# Interface Replacements in a Nanobody Against a Bacterial SDR Family Oxidoreductase

## The starting design and its footprint

The target is an SDR family oxidoreductase from Bacteria, and the sequence used here may be a single domain of it. SDR enzymes typically carry out oxidation and reduction with a nicotinamide cofactor.

Target sequence: MVNLVRSMALDYVKYGIRVNNVCPGPINTPMFQKNPASVIESFNQASPLGHVVEPEDIAAMVYFLASDQASSITGQNLPVTAGFGIYSSQPVQ

The binder is a nanobody, a single antibody domain that contacts its target mainly through three loops, CDR1, CDR2 and CDR3.

Starting design: QVQLQESGGGLVQAGGSLRLTCALSERTDNLLILGWFRQPPGKEREFVASLIVRSGITHYTDSVKGRFTISRDNAENTLYLQMNSLKTEDTAVYYCAAVLRDPDRPGGFIQYWGQGTQVTVSS

In silico complex, binder last:
């Protein structure tokens, strides 16, 4: 996925088209909500911001990346995760 | 690719104790959540306990609170489930599970399961 986004971004430069990928963490979708409450809570607590991503958080990033305000952004894989997975699994004590 | 292997199951009388062990096949910095699930006879797999690796926070299903303890030995790369005051309704196949960061998909994760170990509690 990472290499594909970079390759596509380079291919489309000649057309003035930017190519980016939004990389969500766990998302509070109807499918996710089918999990037991304790499983949902585990993912929320594993997310440093205390919650998983909402679908509207993804939509907001997509909207920004499509706008002229993102004119210098291309070839990027952009995580939107509420911090899920950004930390070491072996913490220093 | 991480593999999970449970051990420590068996037959025990009600009121007794067992300690389940889950060995992880390799060390990794990608470990996010550890957990235990169980499948009672004729029922669907159900959540038992979880441990959030970063914080040490634990969660338990209500029926095991105060009786079961999830813990981790980082030096031995193992997950434990200490089961005390066992009841016949605790009879199930117990599975360990791990949620790891997916190194190939930013923000993604992979869930791994063990093979399961039988716990039988007799009255």

Residues of both chains are numbered sequentially along the sequences shown, not by an antibody scheme. The structures described here, and every stated effect on binding, come from computational prediction and not from laboratory measurement.

In the starting model, the nanobody sits over a target helix that includes S38, V39, E41, S42, F43, Q45 and A46. Binder I33 (CDR1) and I52 (CDR2) lie against this helix, S50 hydrogen-bonds to target S42, and H59 rests on target E41 and Q45. Framework residues F37 and F47 cover V39, with F47 also reaching S38. In CDR3, F109 lies among target P26, F43 and F84, V99 meets F43, and P106 meets V2 and C23. The side chain of R101 hydrogen-bonds to the target backbone at G85 and Y87. Near the target's C-terminal end, the backbones of binder T28, D29 and L31 hydrogen-bond to S89.

Each trial below applies one or more replacements to the template, meaning the best design so far, and is compared with it. The starting design is the first template.

## CDR1 and R101 beside the C-terminal stretch

In trial 1 the replacement is N30T. N30 lies in CDR1, at the edge of the interface, with only marginal contact to target S89. N30T binding outlook: likely neutral, by prediction, and the template stays as it was. T30 keeps the same marginal contact. One small polar side chain replaces another where little is touched, which probably explains the flat result.

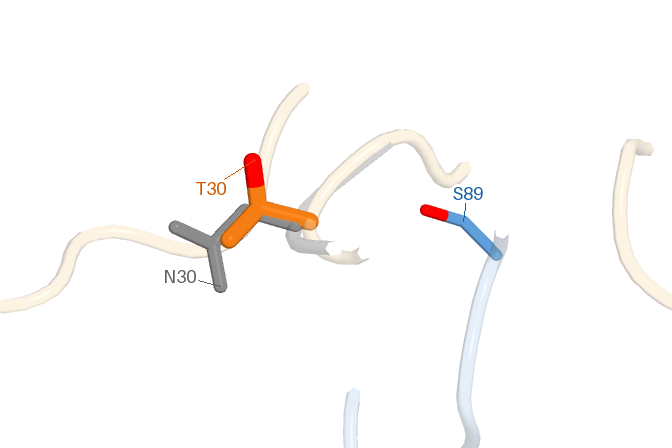
Close-up of N30T, with the old side chain in gray, the new one in orange and target residue S89 in blue. Each close-up shows one of several predicted models, with close polar atoms joined by dashes; the discussion ignores those that don't recur across predictions.

In trial 2 the replacement is R101Q. The long, positively charged side chain of R101 hydrogen-bonds to the target backbone at G85 and Y87 and lies against G85. With R101Q in place, predicted binding to the target is weaker than for the template, which is kept. Q101 still touches G85, but the hydrogen bonds are gone, and binder R54 no longer rests on target P48. Glutamine is shorter and uncharged, so the loss of those bonds is the likely cause.

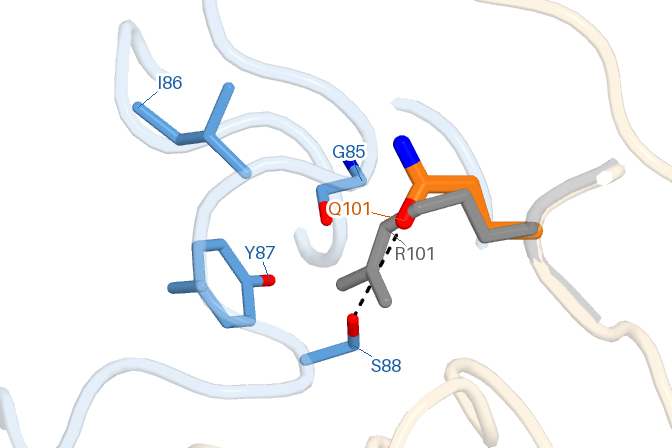
Close-up of R101Q beside target residues G85, I86, Y87 and S88.

In trial 3 the replacement is T28N, at the start of CDR1. T28 meets target S89 through its backbone, not its side chain. The model estimates that T28N does not change binding appreciably, and the template stands. N28 makes the same backbone hydrogen bond to S89. Because the side chain takes no part in that contact, its identity probably matters little here.

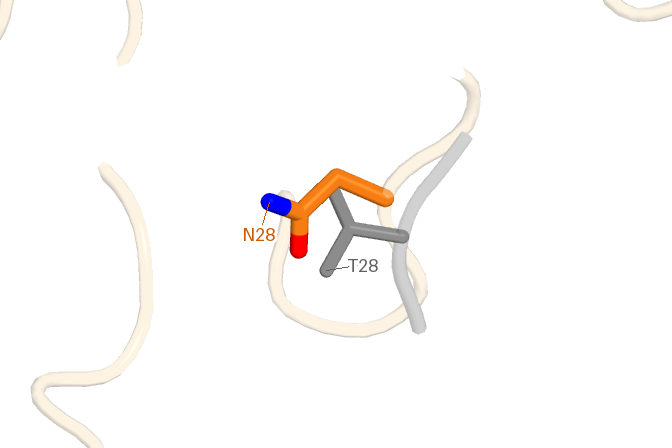
Close-up of T28N, where no target residue is close enough to be drawn.

In trial 4 the replacement is D29G. D29 shares a backbone-to-backbone hydrogen bond with target S89. From what the model says, D29G likely has no effect on binding, and the template is unchanged. G29 only grazes S88 and S89, and the neighboring hydrogen bond from the T28 backbone to S89 disappears as well. Losing both bonds at no predicted cost suggests that they contribute little.

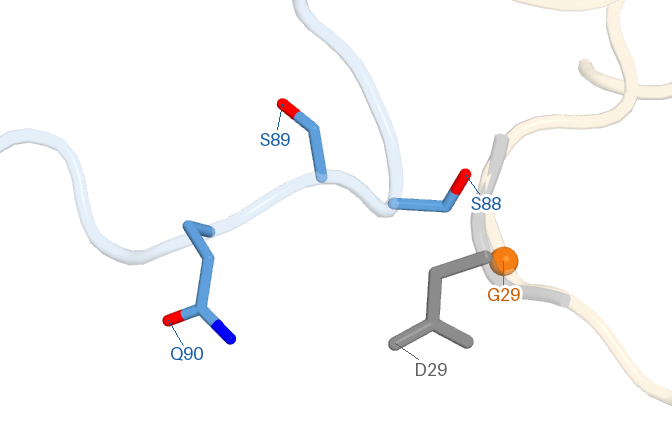
Close-up of D29G near target residues S88, S89 and Q90.

In trial 5 the replacement is L31H. L31 also reaches target S89 through its backbone, and no side-chain contact stands out. It seems that the L31H variant binds the target far less strongly than the template in prediction, so the replacement is not carried forward. The variant has no reliably placed interface, so H31 cannot be assigned any contacts. Histidine is more polar than leucine, but the contacts seen beforehand do not explain so large a drop.

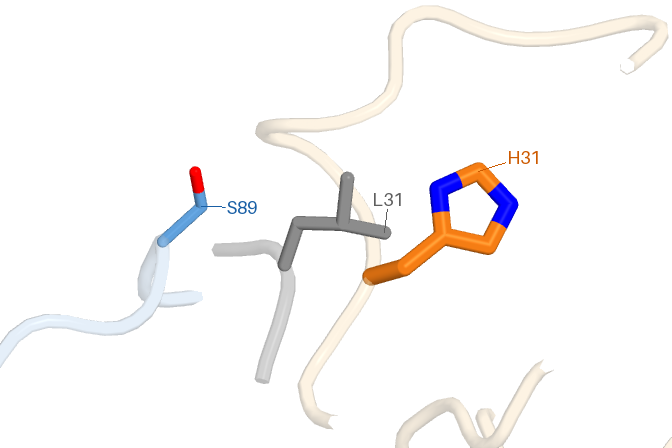
Close-up of L31H near target residue S89.

In trial 6 the replacements are D29S + I33Y. D29 has its backbone hydrogen bond to target S89, while I33 sits on the helix against S42, F43 and A46. When introduced into this binder, D29S + I33Y is predicted to impair binding to the target severely, and the template remains in place. The model does not settle on a dependable arrangement for either new residue. Tyrosine is larger than isoleucine and carries a polar hydroxyl, which may suit the helix contact poorly, but the pair does not show which replacement does the damage.

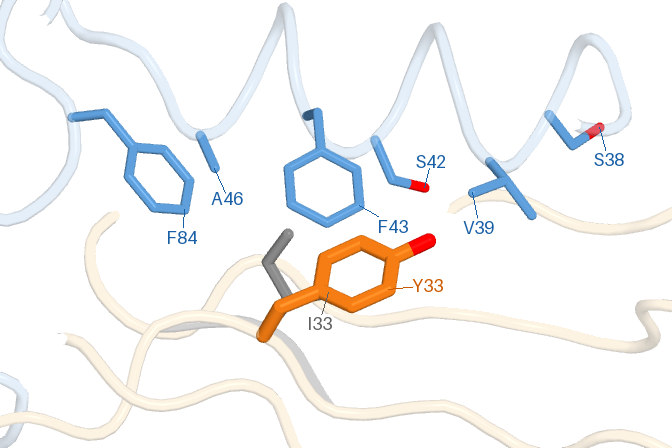
Close-up of I33Y, with the variant laid onto the earlier design's pose, near target residues S38, V39, S42, F43, A46 and F84.

In trial 7 the replacement is R101E, at the same CDR3 position as in trial 2. R101 again starts with its side-chain hydrogen bonds to the backbone of target G85 and Y87. R101E binding outlook: likely strongly negative, by prediction, and the template is retained. No trustworthy placement emerges for E101. Glutamate is shorter than arginine and reverses its charge, and this reversal may be why the predicted loss is larger than with the neutral glutamine.

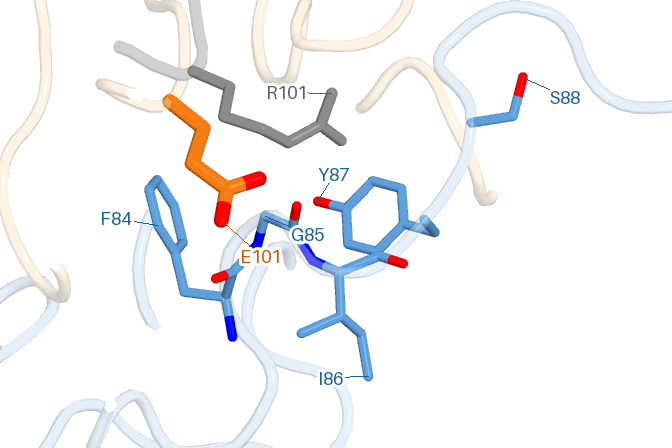
Close-up of R101E, with the variant laid onto the earlier design's pose, near target residues F84, G85, I86, Y87 and S88.

## CDR1, CDR2 and CDR3 around the helix

In trial 8 the replacements are N30Y + I33S. N30 has its marginal contact with target S89, and I33 covers S42, F43 and A46. With N30Y + I33S in place, predicted binding to the target is weaker than for the template, which is kept. The binder now adopts a different pose, in which the S33 side chain hydrogen-bonds to the backbone of target Y15 and lies against that residue, while Y30 has no lasting contact. Serine is small and polar, so it probably cannot replace isoleucine's greasy contact with the helix, though the two effects are not separated.

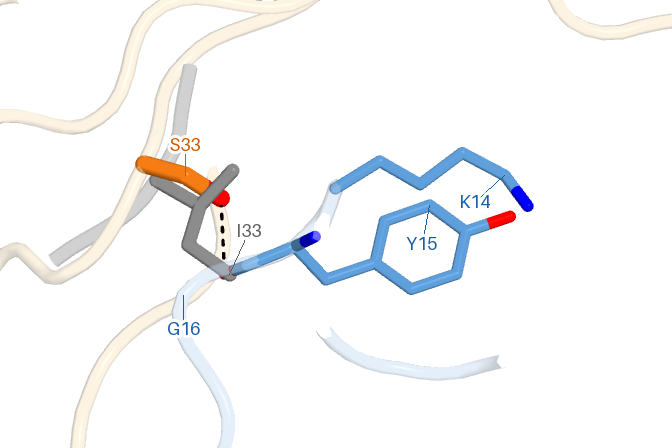
Close-up of I33S, with the old binder laid onto the new pose, near target residues K14, Y15 and G16.

In trial 9 the replacements are H59Y + G107Y. H59, in CDR2, rests on target E41 and Q45, while G107, in CDR3, passes close to C23, P24, G25 and T81 without firm contact. The model estimates that H59Y + G107Y diminishes binding, and the template does not change. Y59 covers E41, S42 and Q45, Y107 lies on C23 and P79, and binder P106 gains contact with N77. Against this, F109 loses its contact with F43. The bulk added at 107 may disturb neighboring CDR3 contacts, but the share of each replacement is unknown.

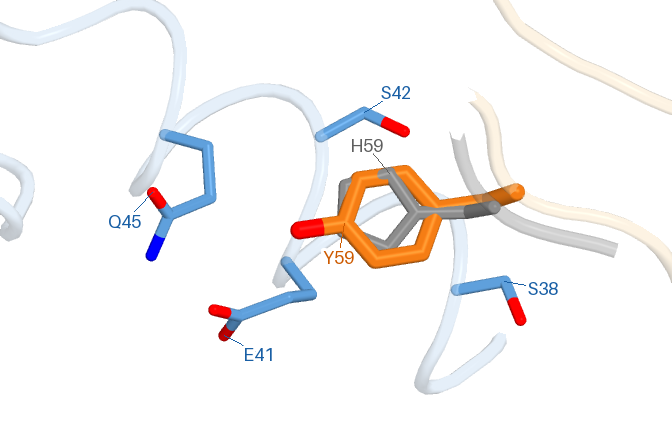
Close-up of H59Y near target residues S38, E41, S42 and Q45.

In trial 10 the replacements are V53Q + H59L, both in CDR2. V53 sits against target S89, and H59 against E41 and Q45. From what the model says, V53Q + H59L likely enhances binding, and the design carrying both becomes the new template. L59 settles on E41 and S42, while Q53 has no lasting target contact. The backbone hydrogen bonds from T28 and D29 to S89 are lost, as is the one from the R101 side chain to the backbone of Y87. Leucine's greasier side chain may suit position 59 better, but the gain belongs to the pair.

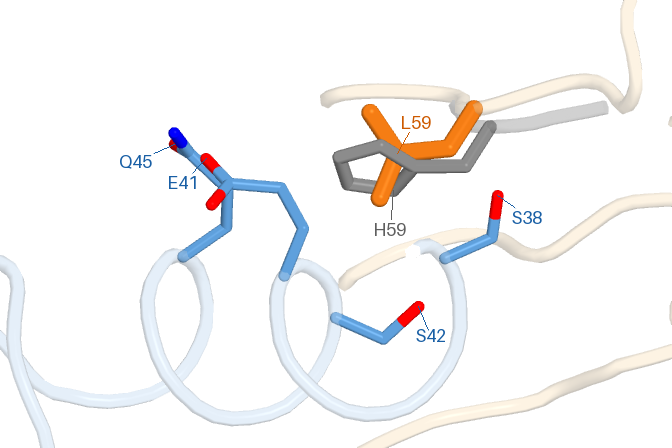
Close-up of H59L near target residues S38, E41, S42 and Q45.

In trial 11 the replacement is I52L. I52, in CDR2, lies against target S42, Q45 and A46. It seems that the I52L variant binds the target far less strongly than the template in prediction, so isoleucine stays. L52 has no position firm enough to interpret. Leucine matches isoleucine in size and greasiness and differs in where it branches, so the site is probably sensitive to side-chain shape.

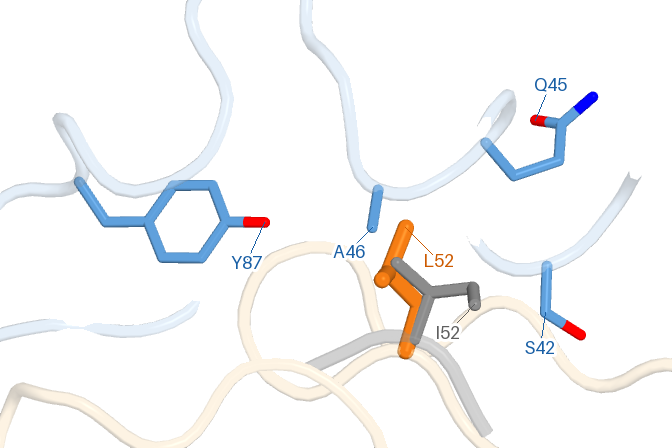
Close-up of I52L, with the variant laid onto the earlier design's pose, near target residues S42, Q45, A46 and Y87.

In trial 12 the replacements are I33F + F109Y. I33 covers target S42, F43 and A46, and F109 fits among P26, F43 and F84. When introduced into this binder, I33F + F109Y is predicted to impair binding to the target severely, and the template is unaltered. Neither new side chain can be placed with assurance. Phenylalanine is bulkier than isoleucine, and tyrosine brings a hydroxyl to a greasy contact. Either could be harmful, and the trial does not tell them apart.

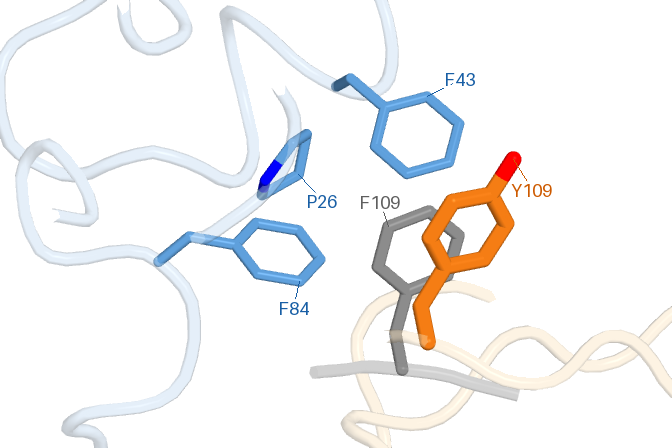
Close-up of F109Y, with the variant laid onto the earlier design's pose, near target residues P26, F43 and F84.

## The CDR3 tip and the CDR2 face

In trial 13 the replacement is P106L. In the current template P106, near the tip of CDR3, touches target C23. P106L binding outlook: likely positive, by prediction, and the design with L106 becomes the new template. L106 reaches C23, N77 and P79. Elsewhere, the side chains of binder R54 and R105 gain hydrogen bonds to the target backbone at Q45 and P24, respectively. Leucine's longer, flexible greasy side chain probably covers this patch more fully than proline does.

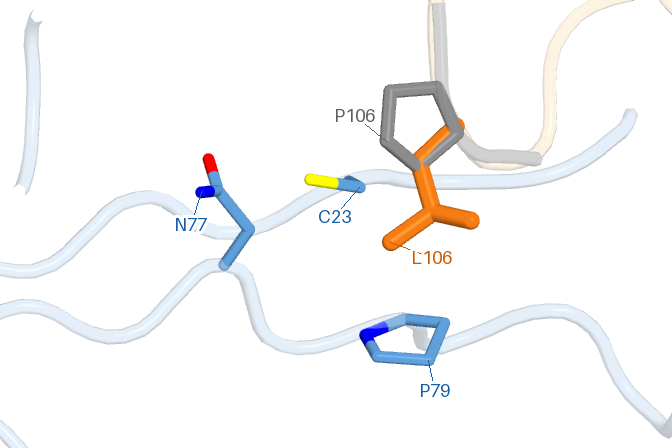
Close-up of P106L near target residues C23, N77 and P79.

In trial 14 the replacement is I52W. I52 still lies against target S42, Q45 and A46. With I52W in place, predicted binding to the target is far weaker than for the template, which is kept. The predicted interface is too uncertain to say what W52 touches. Tryptophan is much larger than isoleucine and probably does not fit in the space available.

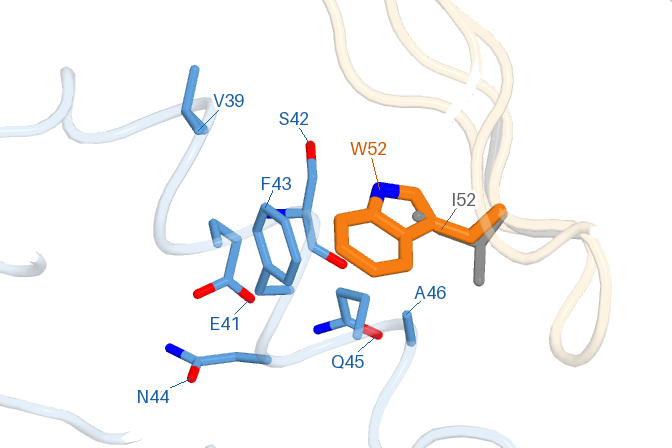
Close-up of I52W, with the variant laid onto the earlier design's pose, near target residues V39, E41, S42, F43, N44, Q45 and A46.

In trial 15 the replacements are L59H + L106P, which return both positions to their starting residues while Q53 remains. L59 rests on target E41 and S42, and L106 on C23, N77 and P79. The model estimates that L59H + L106P greatly diminishes binding, and the template keeps both leucines. H59 sits on E41 and Q45, and P106 on V2 and C23. Binder L32 gains contact with Y87, but the hydrogen bonds from R54 to the Q45 backbone and from R105 to the P24 backbone are lost. The shrunken greasy contact at 106 probably contributes, though the two reversals are not separated.

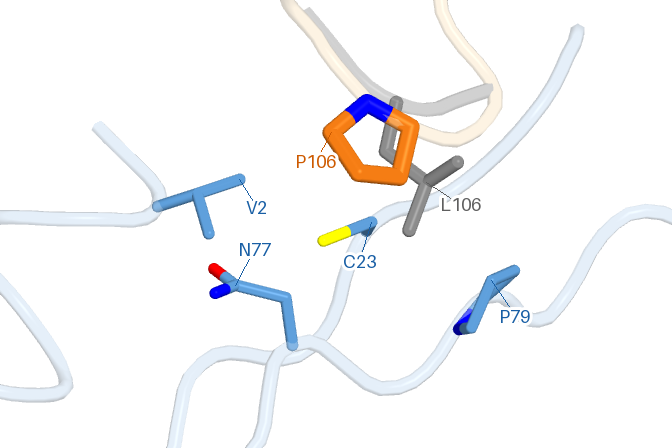
Close-up of L106P near target residues V2, C23, N77 and P79.

In trial 16 the replacement is V99Y. V99, in CDR3, lies against target F43. From what the model says, V99Y likely diminishes binding by a wide margin, and valine is kept. Y99 still lies against F43, but the hydrogen bond from R54 to the Q45 backbone is gone. Tyrosine is much larger than valine and may crowd the interface, although the contacts alone do not account for the size of the loss.

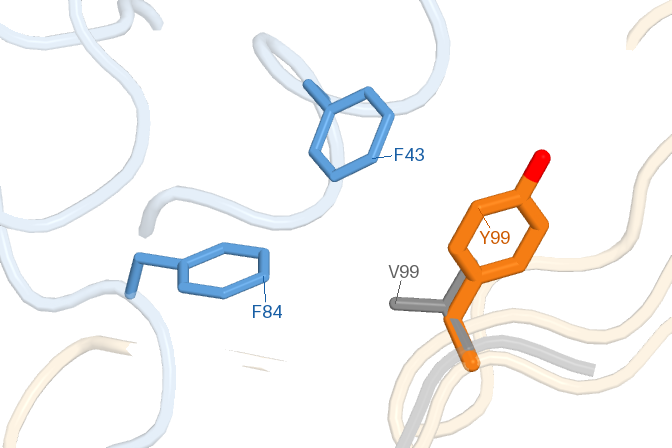
Close-up of V99Y near target residues F43 and F84.

In trial 17 the replacements are I52G + R54L, both in CDR2. I52 covers target S42, Q45 and A46, while the R54 side chain hydrogen-bonds to the backbone of Q45 and lies on P48. It seems that the I52G + R54L variant binds the target far less strongly than the template in prediction, so neither replacement is adopted. No dependable contacts can be given for G52 or L54. Glycine has no side chain to cover the helix, and leucine cannot make arginine's hydrogen bond. Both losses plausibly matter, in unknown proportion.

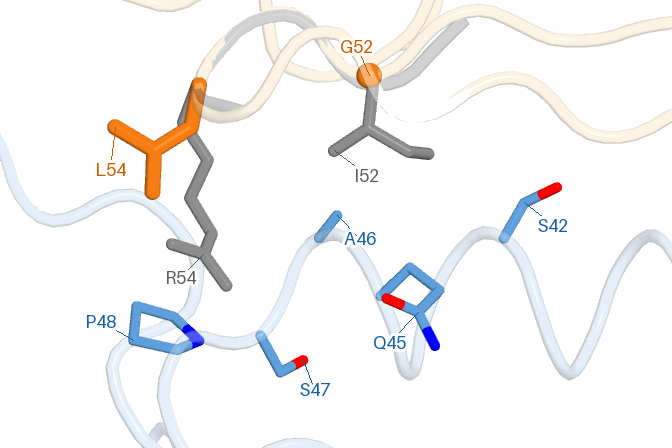
Close-up of I52G and R54L, with the variant laid onto the earlier design's pose, near target residues S42, Q45, A46, S47 and P48.

In trial 18 the replacements are L59H + V99L. L59 rests on target E41 and S42, and V99 on F43. When introduced into this binder, L59H + V99L is predicted to impair binding to the target severely, and the template is again unchanged. The model leaves both new side chains without a credible location. Histidine is more polar than leucine, and leucine is larger than valine, so either change could upset a close greasy contact. The trial does not say which one does.

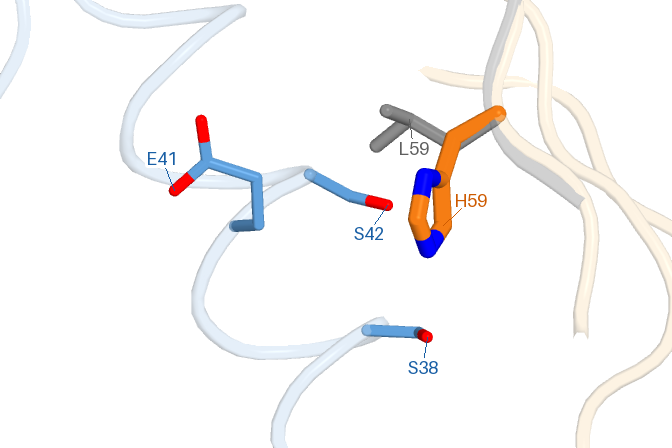
Close-up of L59H, with the variant laid onto the earlier design's pose, near target residues S38, E41 and S42.

In trial 19 the replacement is G107N. G107, beside L106 in CDR3, runs close to target P24, G25, P26, T81 and F84 with only slight contact. G107N binding outlook: likely strongly negative, by prediction, and glycine stays. The N107 side chain hydrogen-bonds to the backbone of C23 and lies on P79 and T81. In exchange, R105 loses its hydrogen bond to the P24 backbone and L106 its contact with P79. The added side chain probably takes up room that these neighbors use.

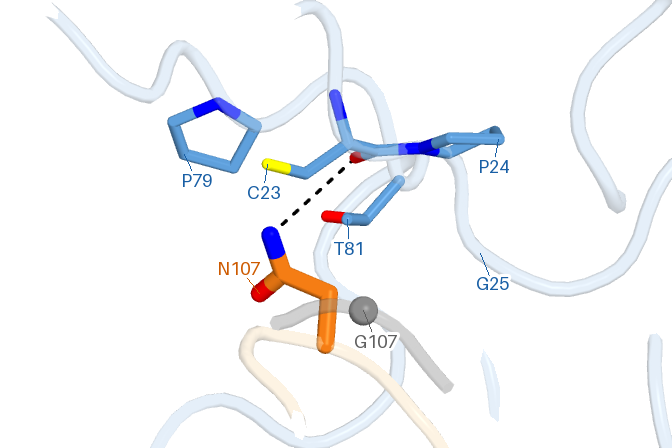
Close-up of G107N near target residues C23, P24, G25, P79 and T81.

## The final design

The best design overall is the template that emerges from trial 13. It differs from the starting design by V53Q + H59L + P106L, and its predicted binding is far stronger than that of the starting design.

Final design: QVQLQESGGGLVQAGGSLRLTCALSERTDNLLILGWFRQPPGKEREFVASLIQRSGITLYTDSVKGRFTISRDNAENTLYLQMNSLKTEDTAVYYCAAVLRDPDRLGGFIQYWGQGTQVTVSS

Its modelled interface is well defined. I33, I52 and L59 cover the helix, S50 hydrogen-bonds to target S42, and V99 and F109 meet F43. R101 hydrogen-bonds to the backbone of G85 and I86, R54 to that of Q45, and R105 to that of P24. L106 covers C23, N77 and P79. D29 now hydrogen-bonds to Y87 instead of S89.

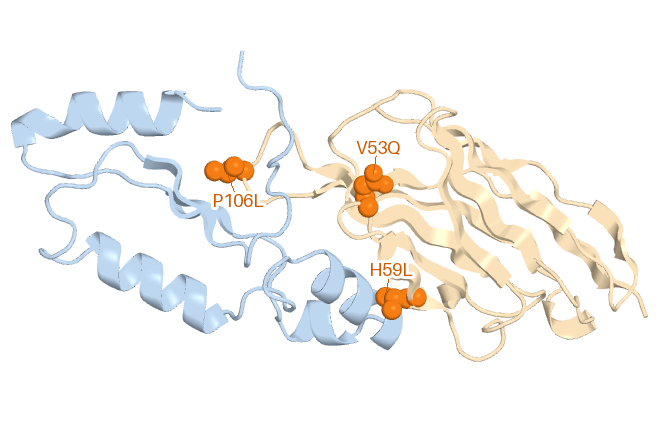
The whole final complex, with the target in pale blue, the binder in pale orange and the side chains that differ from the starting design as orange spheres.

## What this target wants from a binder

The predictions favor a compact, greasy surface over the target helix. Position 52 gives the clearest case: isoleucine is preferred, and both leucine and tryptophan alone bring large predicted losses. Glycine there also fares badly, though alongside R54L. Isoleucine at 33 looks similarly valuable against S42, F43 and A46, but tyrosine, serine and phenylalanine were each modelled only with a second replacement. Position 99 favors a small greasy residue. Tyrosine alone is strongly disfavored, while the case against leucine is clouded by L59H.

At 59, the predictions favor leucine over histidine or tyrosine against E41 and S42, though every trial there includes another change. At 106, leucine is better supported: P106L is predicted to help by itself, covering C23, N77 and P79. Next to it, glycine at 107 is best left alone. Asparagine makes new contacts but is predicted to cost far more than it brings, and tyrosine does poorly in combination with H59Y.

Position 101 calls for a long, positively charged side chain that can hydrogen-bond to the target backbone around G85. Neutral glutamine is predicted to weaken binding, and negatively charged glutamate to weaken it far more. Arginine at 54 probably helps through the Q45 backbone and P48, but its replacement was never isolated. Phenylalanine at 109 also looks worth keeping, with the same reservation.

The edge of CDR1 near S89 is more tolerant. T28N, N30T and D29G each leave predicted binding about the same, and the template improves in trial 10 even as backbone hydrogen bonds to S89 disappear. That freedom does not extend to position 31, where histidine is strongly disfavored for reasons the contacts do not reveal. Overall, the predictions favor keeping the close greasy contacts and the arginine at 101, and avoiding added bulk or polarity where the binder already fits tightly.